Scientist: The target is the ribonuclease P protein component from Mycoplasmatota: MKKRFRVKKSEQIEKIVHTRKMVKNPYFRLYKRENHDLPHFRFAVSVSKKYGKAHERNKVKRQIRAIVAAQTIRKSIDFLIVVSPQTKSLSFAAMQEALCSLLARHNIIEVS

The starting nanobody, numbered sequentially like the target, is: QVQLVESGGGLVQAGGSLRLSCAASGFEESIPGVYWYRQAPGKEREWVAAIHLNLGYYEYADSVKGRFTISRDNAKNTVYLQMNSLKPEDTAVYYCYVSGKNNYWGQGTQVTVSA

Here is the predicted structure of the unmutated complex.
């Protein structure tokens, strides 16, 4: 995943959360913000220390980035994926199901 | 090759019922989740209902709760959307979508609800 598709600044992450445009399931909370200045999408992954050790948190971040990279995402959107500790018990296939359901529900996936 | 085919749309009077089908083919063993969306003329496509097979639960948009029911026939690899107490605002093209590695959308089935 190219770094230009990642939101890293806490100020920008706060803008996404403050939209209060959020959908959730037991495994993720997903916030989005329209960003008409961008010709593509950007996103961030938030994993609390409650999830696990540093290597476990980094592993789930990599898995989520791989899931997002495989999707066709609408342009001009910033989104934030907040990972619940319950996600640790999921297989990759179940994680993909749970995250993609929210991406679709929140109209982040481009409709052909 | 993955294919989704919607069927069961038509014209019905307000208060009536329709049952939509989404037949899935070309999938290997696991179809993780199936979603129903709809798109009214001049509007963005909106989510309606979901069945999550690996996770084991159902979801509905607030606008359809209590009126629509999603179900699956595992033997036929088909997902249904039972639509009861239909309203003119339910008029739309209804699409099924399978969550997963790629975006799989059907071609849609028209539902028209007359006053």
């Amino acid at each position: 995943m190219k770094k230009r598709f990642r939101v890293k600044k806490s100020e920008q992450i706060e803008k996404i959360v403050h939209t209060r445009k959020m959908v959730k399931n037991p495994y993720f909370r997903l916030y989005k913000r329209e960003n008409h200045d961008l010709p593509h999408f950007r996103f961030a992954v938030s994993v609390s220390k409650k999830y696990g050790k540093a290597h476990e948190r980094n592993k789930v971040k990599r898995q989520i980035r791989a899931i997002v990279a495989a999707q066709t995402i609408r342009k001009s959107i910033d989104f934030l994926i907040v990972v619940s500790p319950q996600t640790k018990s999921l297989s990759f296939a179940a994680m993909q199901e749970a995250l993609c359901s929210l991406l679709a529900r929140h109209n982040i996936i481009e409709v052909s | 090759q993955v294919q989704l085919v919607e069927s069961g749309g038509g014209l019905v009077q307000a208060g009536g019922s329709l049952r939509l089908s989404c037949a899935a083919s070309g999938f290997e063993e696991s179809i993780p989740g199936v979603y129903w969306y709809r798109q009214a003329p001049g509007k963005e496509r909106e989510w309606v209902a979901a069945i999550h097979l690996n996770l084991g639960y159902y979801e509905y948009a607030d606008s359809v709760k209590g009126r629509f029911t999603i179900s699956r026939d595992n033997a036929k690899n088909t997902v249904y959307l039972q639509m009861n107490s239909l309203k003119p605002e339910d008029t739309a093209v209804y699409y099924c979508y399978v969550s997963g590695k790629n975006n799989y959308w059907g071609q849609g089935t028209q539902v028209t609800v007359s006053a």

Every structure and binding outcome we discuss is computed rather than measured.

What does replacing binder residues Leu55 to Thr and Gly100 to His do to affinity for the target?

Colleague: It lowers the predicted affinity. In the starting design, Leu55 in CDR2 rests against the target's Tyr27, Glu97 and Ala98, while the backbone of Gly100 in CDR3 hydrogen-bonds to target Gln71. The new design has no reliable placement. Threonine may lose hydrophobic contact, or histidine may strain the loop, but their effects can't be separated. The start remains the baseline.

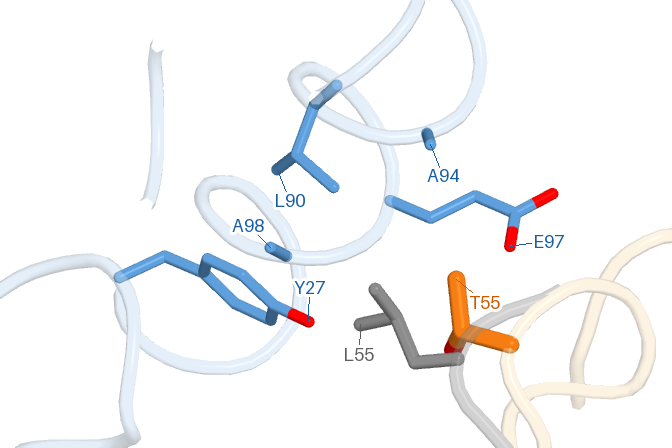
Leu55 to Thr, with the old side chain gray, the new one orange, and target residues including Tyr27, Glu97 and Ala98 blue. Dashes in these pictures mark polar contacts in a single prediction; some don't hold up in repeat predictions, and the text doesn't count them.

Scientist: What's the effect of Lys101 to Arg and Asn103 to Ser, both in CDR3?

Colleague: Neutral, as predicted, so neither is kept. Arginine, like lysine, only grazes the target. Ser103 trades asparagine's hydrogen bond to the target's Glu110 backbone for one to Gln71, and the binder's Gly100 backbone gains a bond to target Gln96. These polar exchanges seem to balance out.

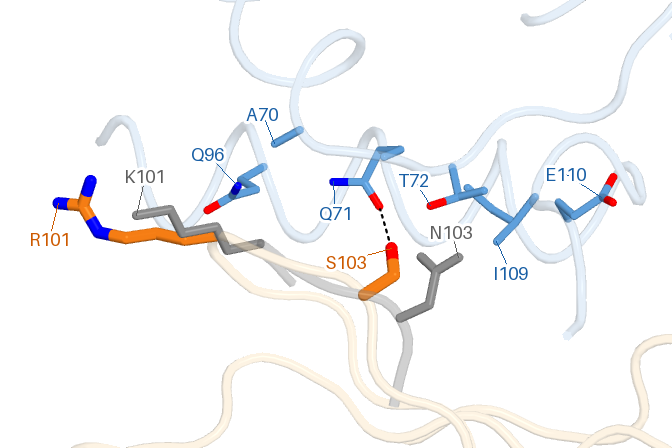
Asn103 to Ser and Lys101 to Arg, with target Ala70, Gln71, Gln96 and Glu110.

Scientist: Is His52 to Gln with Asn54 to Asp, in CDR2, harmful or helpful?

Colleague: Very harmful, the prediction suggests, and both are dropped. His52 only brushes the target, but Asn54 hydrogen-bonds to target Glu97 through both backbone and side chain. Aspartate would put a negative charge beside that glutamate and remove a hydrogen-bond donor. That is a plausible cause, though the new binding geometry is uncertain and glutamine may contribute.

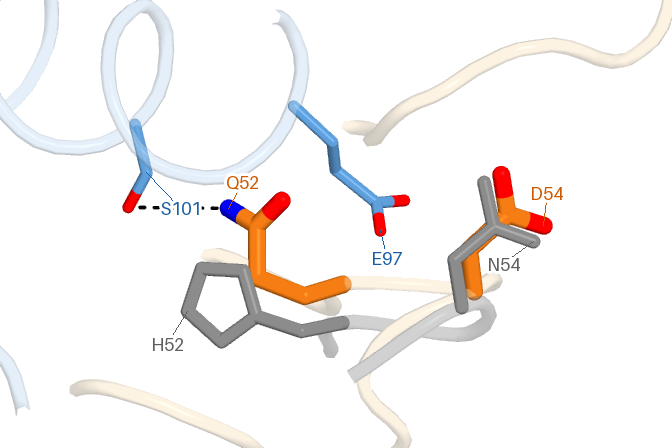
Asn54 to Asp and His52 to Gln, with target Glu97 and Ser101.

Scientist: Do Tyr97 to Arg and Gly100 to Ser, in CDR3, make a better or a worse binder?

Colleague: Neither; predicted binding stays comparable, and the baseline stands. The binder gives up Tyr97's packing against target Ala104, Tyr37's bond to that residue's backbone, and Gly100's bond to target Gln71. The new residues only skim the target's Glu110 and Gln71, but binder Tyr35 gains contact with target Cys100, which may compensate.

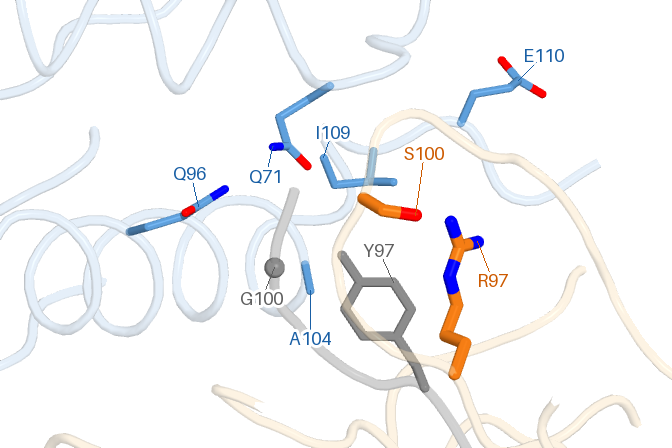
Tyr97 to Arg and Gly100 to Ser, with target Gln71, Ala104 and Glu110.

Scientist: With Leu55 to Lys alone, does the binder become less sticky toward the target?

Colleague: Yes, far less sticky in the prediction, so leucine stays. No dependable bound arrangement emerges. Leucine covers the target's Tyr27 and Ala98 as well as Glu97. Lysine might look like a partner for that glutamate, but burying a charge against the nonpolar neighbors probably costs more than the attraction returns.

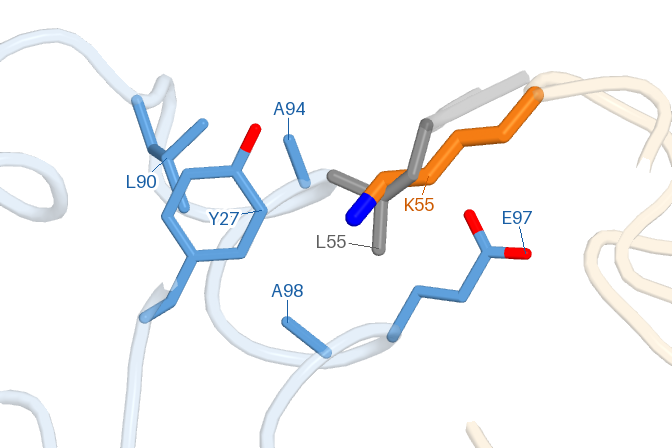
Leu55 to Lys, with target Tyr27, Ala94, Glu97 and Ala98.

Scientist: What does the binder's Tyr97 to Glu do to affinity?

Colleague: It lowers the computed affinity and is set aside. The tyrosine lies against target Ala104, whereas the glutamate design can't be placed with confidence. A carboxylate is likely a poor substitute for a ring on this nonpolar surface, and the target's nearby Glu110 may repel it.

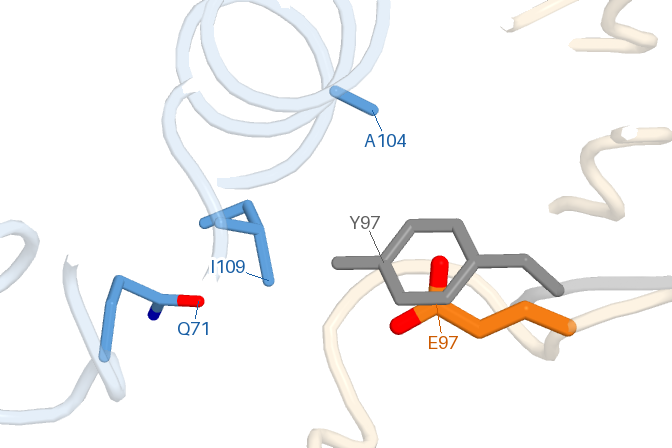
Tyr97 to Glu, with target Gln71, Ala104 and Ile109.

Scientist: What's the effect on binding of Tyr57 to Phe and Glu59 to Asp, in CDR2?

Colleague: Neutral, by prediction. Binder position 57 goes from glancing off the target's Asn25 and Pro26 to no lasting contact, and the shorter Asp59 preserves the salt bridge with target Arg105. Contacts appear elsewhere, with the target's Cys100, Ile109 and Thr72, but bring no clear benefit. The baseline is unchanged.

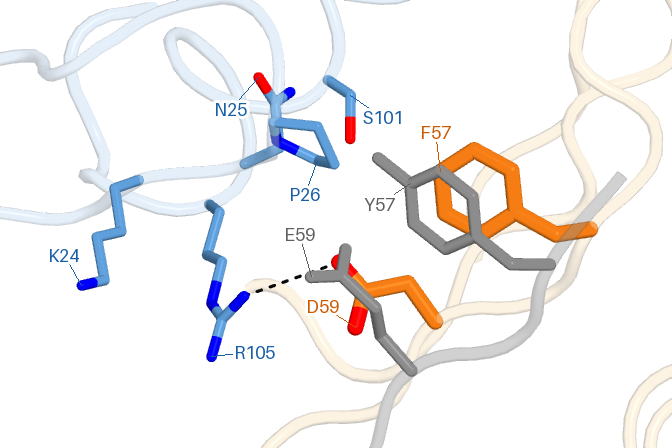
Glu59 to Asp and Tyr57 to Phe, with target Asn25, Pro26 and Arg105.

Scientist: Is Leu55 to Met with Asn103 to Met harmful or helpful to the binder?

Colleague: Very harmful, going by the prediction, so neither is retained. The design finds no convincing fit. Met103 can't reproduce asparagine's hydrogen bond to the target's Glu110 backbone. Met55 remains hydrophobic, but it is unbranched and more flexible, so it may sit less snugly by target Tyr27. Either replacement could be responsible.

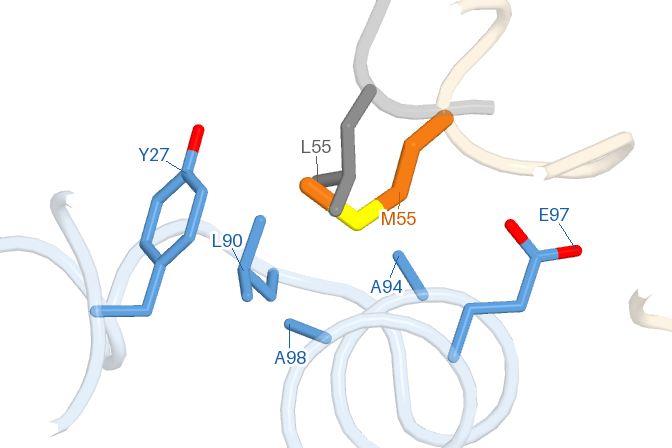
Leu55 to Met, with target Tyr27, Ala94, Glu97 and Ala98.

Scientist: Does His52 to Phe turn this into a better or a worse binder?

Colleague: A better binder, as modelled, and it becomes the baseline. Histidine hardly reaches the target's Glu97 and Ser101, while phenylalanine packs against both. They lie a helical turn apart, and the larger, nonpolar ring seems to cover that stretch more fully. Binder Asn54 also gains contact with target Ala93, though binder Tyr37 loses its bond to the target's Ala104 backbone.

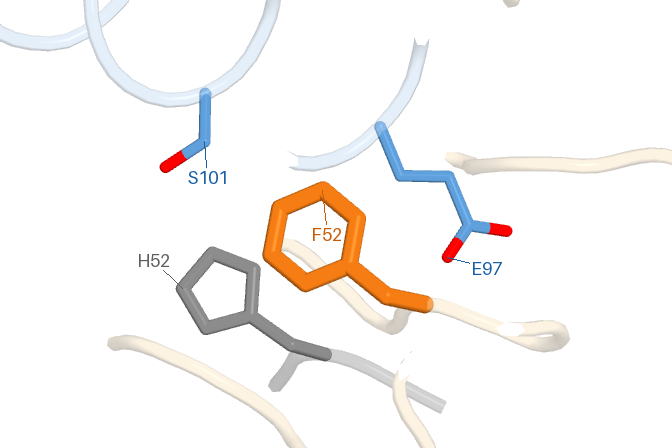
His52 to Phe, with target Glu97 and Ser101.

Scientist: With Pro32 to Val in CDR1 and Phe52 to Trp, does the binder become less sticky?

Colleague: Yes, it is predicted to be much less sticky, and both are discarded. In the baseline, Pro32 and Phe52 both press against target Glu97; the new design has no trustworthy pose. Tryptophan may be too bulky there, or losing proline's rigidity may unsettle CDR1.

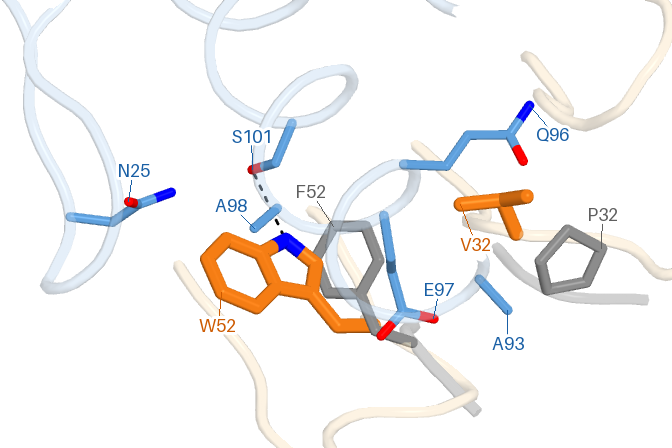
Phe52 to Trp and Pro32 to Val, with target Ala93, Glu97 and Ser101.

Scientist: What does Glu59 to Gln do to the binder's affinity?

Colleague: It lowers the expected affinity, so glutamate stays. Glu59 forms a salt bridge with target Arg105 and, in this baseline, a hydrogen bond to target Ser101. Glutamine is similar in size but neutral, and scarcely meets either. Since the earlier aspartate design holds steady, charge appears to matter more here than length.

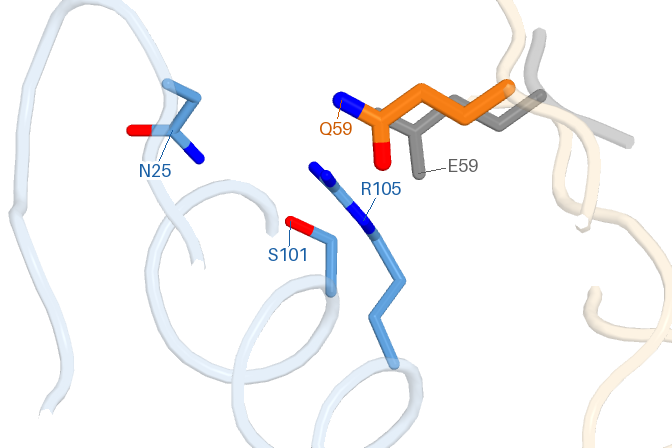
Glu59 to Gln, with target Ser101 and Arg105.

Scientist: What's the effect of the binder's Pro32 to Ser and Lys101 to Thr?

Colleague: Positive, in the prediction, and both join the baseline. Where proline simply lies against target Glu97, serine's hydroxyl can donate a hydrogen bond, and one forms. Thr101 stays at the fringe, lightly touching the target's Ala70 and Gln96. The new bond is an appealing explanation, but neither replacement is seen alone.

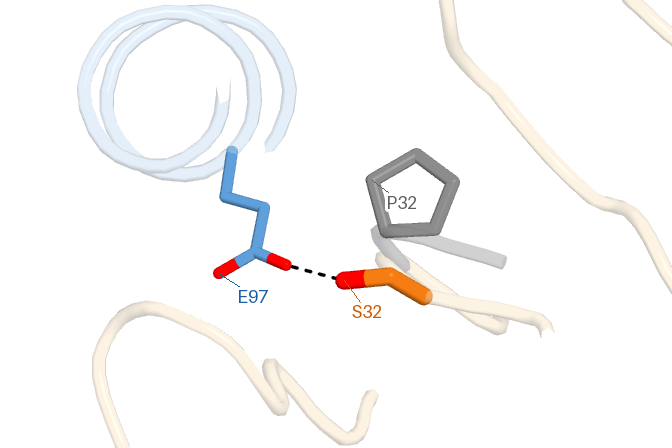
Pro32 to Ser, with target Glu97.

Scientist: Is the binder's Tyr97 to Asp harmful or helpful?

Colleague: Very harmful to predicted binding, so tyrosine remains. In this baseline it leans on target Ile109, and with aspartate no credible complex forms. Both acidic replacements fare poorly, while the design containing arginine holds level. That suggests negative charge is a greater problem here than losing the ring.

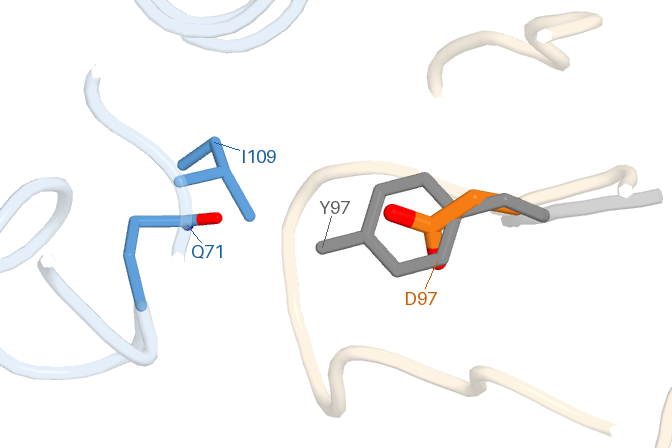
Tyr97 to Asp, with target Gln71 and Ile109.

Scientist: Does Gly33 to Asn, in CDR1, make a better or a worse binder?

Colleague: A far worse one, as computed, and it isn't kept. Glycine has only a faint contact with target Glu97, and the new pose is unresolved, so contacts don't explain the loss. There may be no room for a side chain, or the loop may need backbone angles that favor glycine.

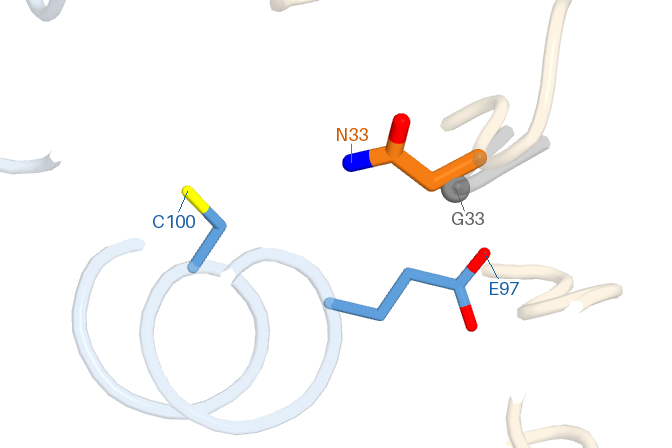
Gly33 to Asn, with target Glu97 and Cys100.

Scientist: With Leu53 to Arg and Tyr58 to Ser, in CDR2, does the binder become less sticky?

Colleague: No, it is predicted to become stickier, and this is the new baseline. Arg53 keeps leucine's backbone hydrogen bond to target Glu97, and position 58 has no persistent contact either way. Elsewhere, framework Glu44 gains a salt bridge with target Arg74, while binder Ser32 loses its bond to Glu97. The benefit may be indirect, perhaps a shift in how the binder sits, and can't be assigned to either replacement.

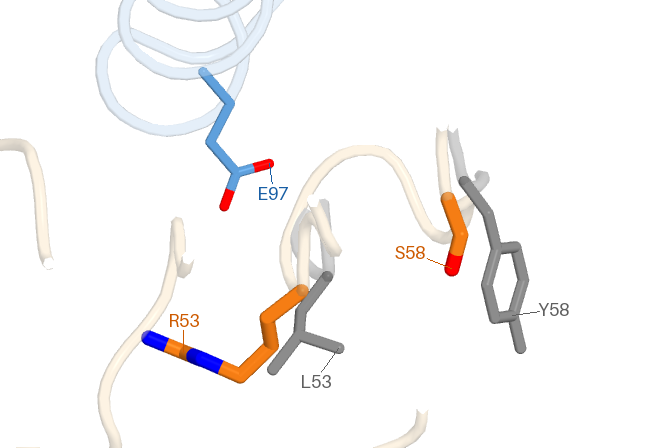
Leu53 to Arg and Tyr58 to Ser, with target Glu97.

Scientist: What does Leu55 to His do to the binder's affinity?

Colleague: It sharply lowers the predicted affinity, so leucine is retained. Histidine still touches the target's Ala94 and Glu97, and hydrogen-bonds to the latter, but loses leucine's packing against Tyr27 and Ala98. The binder's Glu44 salt bridge also goes, as does Asn54's contact with target Ala93 and Ala94. A polar ring apparently can't match leucine's nonpolar fit.

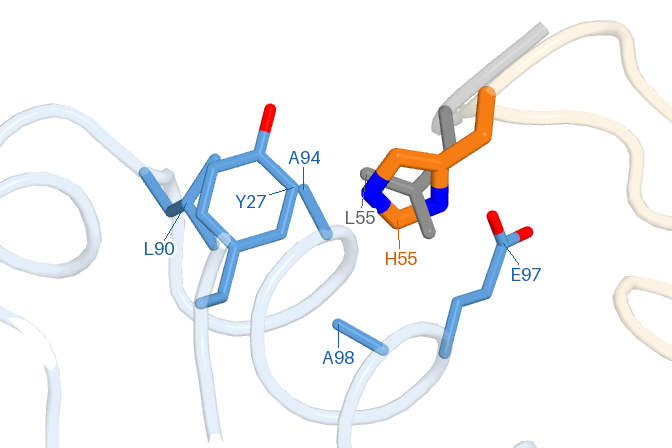
Leu55 to His, with target Tyr27, Ala94, Glu97 and Ala98.

Scientist: What's the effect on binding of Ser99 to Asn and Asn103 to Arg, in CDR3?

Colleague: Negative, as modelled, so the baseline holds. Asn99 keeps serine's hydrogen bond to target Gln71. Arg103 gives up a bond to the target's Ala70 backbone, instead lying against Thr72 and bonding to the backbones of Glu110 and Ser112. Meanwhile, binder Tyr35 and Gly100 lose their bonds to target Ser101 and Gln71, respectively, and Leu55 leaves target Tyr27. The longer side chains may gain their contacts by displacing the rest of the interface.

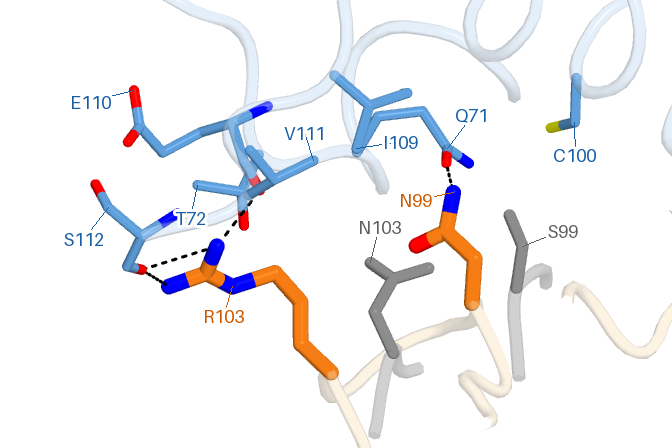
Asn103 to Arg and Ser99 to Asn, with target Gln71, Thr72, Glu110 and Ser112.

Scientist: Which design comes out best overall?

Colleague: The one carrying Pro32 to Ser, His52 to Phe, Leu53 to Arg, Tyr58 to Ser and Lys101 to Thr. It is predicted to bind far better than the start, with a confidently modelled interface. Its sequence is: QVQLVESGGGLVQAGGSLRLSCAASGFEESISGVYWYRQAPGKEREWVAAIFRNLGYSEYADSVKGRFTISRDNAKNTVYLQMNSLKPEDTAVYYCYVSGTNNYWGQGTQVTVSA

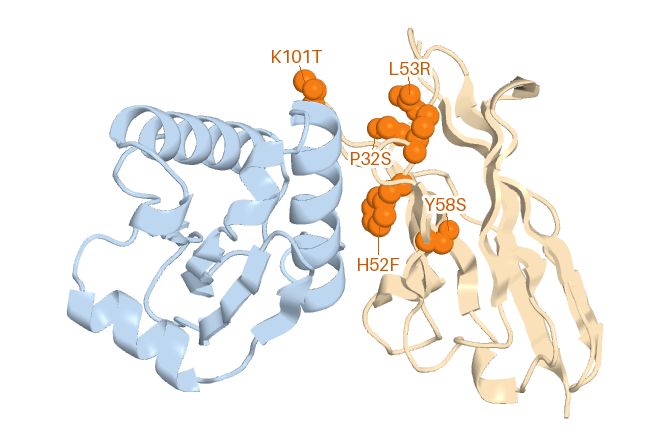
The whole final complex, with the target pale blue, the binder pale orange, and side chains that differ from the start as orange spheres.

Scientist: So what does this target want from a binder?

Colleague: The predictions favor a CDR2 fitted closely to the target helix around Glu97. That means phenylalanine at binder position 52, hydrogen bonds from Asn54 and the backbone of positions 53 to 55, and leucine at 55 against the target's Tyr27, Ala94 and Ala98. They also favor an acid at 59, facing target Arg105.

Around that core, binder Tyr35 bonds to the helix backbone, Tyr97 covers target Ile109, and the small Ser99, Gly100 and Asn103 bond to the target loop at Ala70 and Gln71. The framework contributes too: Glu44 pairs with target Arg74, Trp47 lies against target Arg105, and Tyr37, Arg45 and Trp105 meet target Val111.

In the binder, the predictions argue against replacing Leu55, neutralizing position 59, or putting an acid at 97 or asparagine at 33. Tryptophan at 52, aspartate at 54 and long side chains at 103 also look unfavorable, though each appears only alongside another replacement.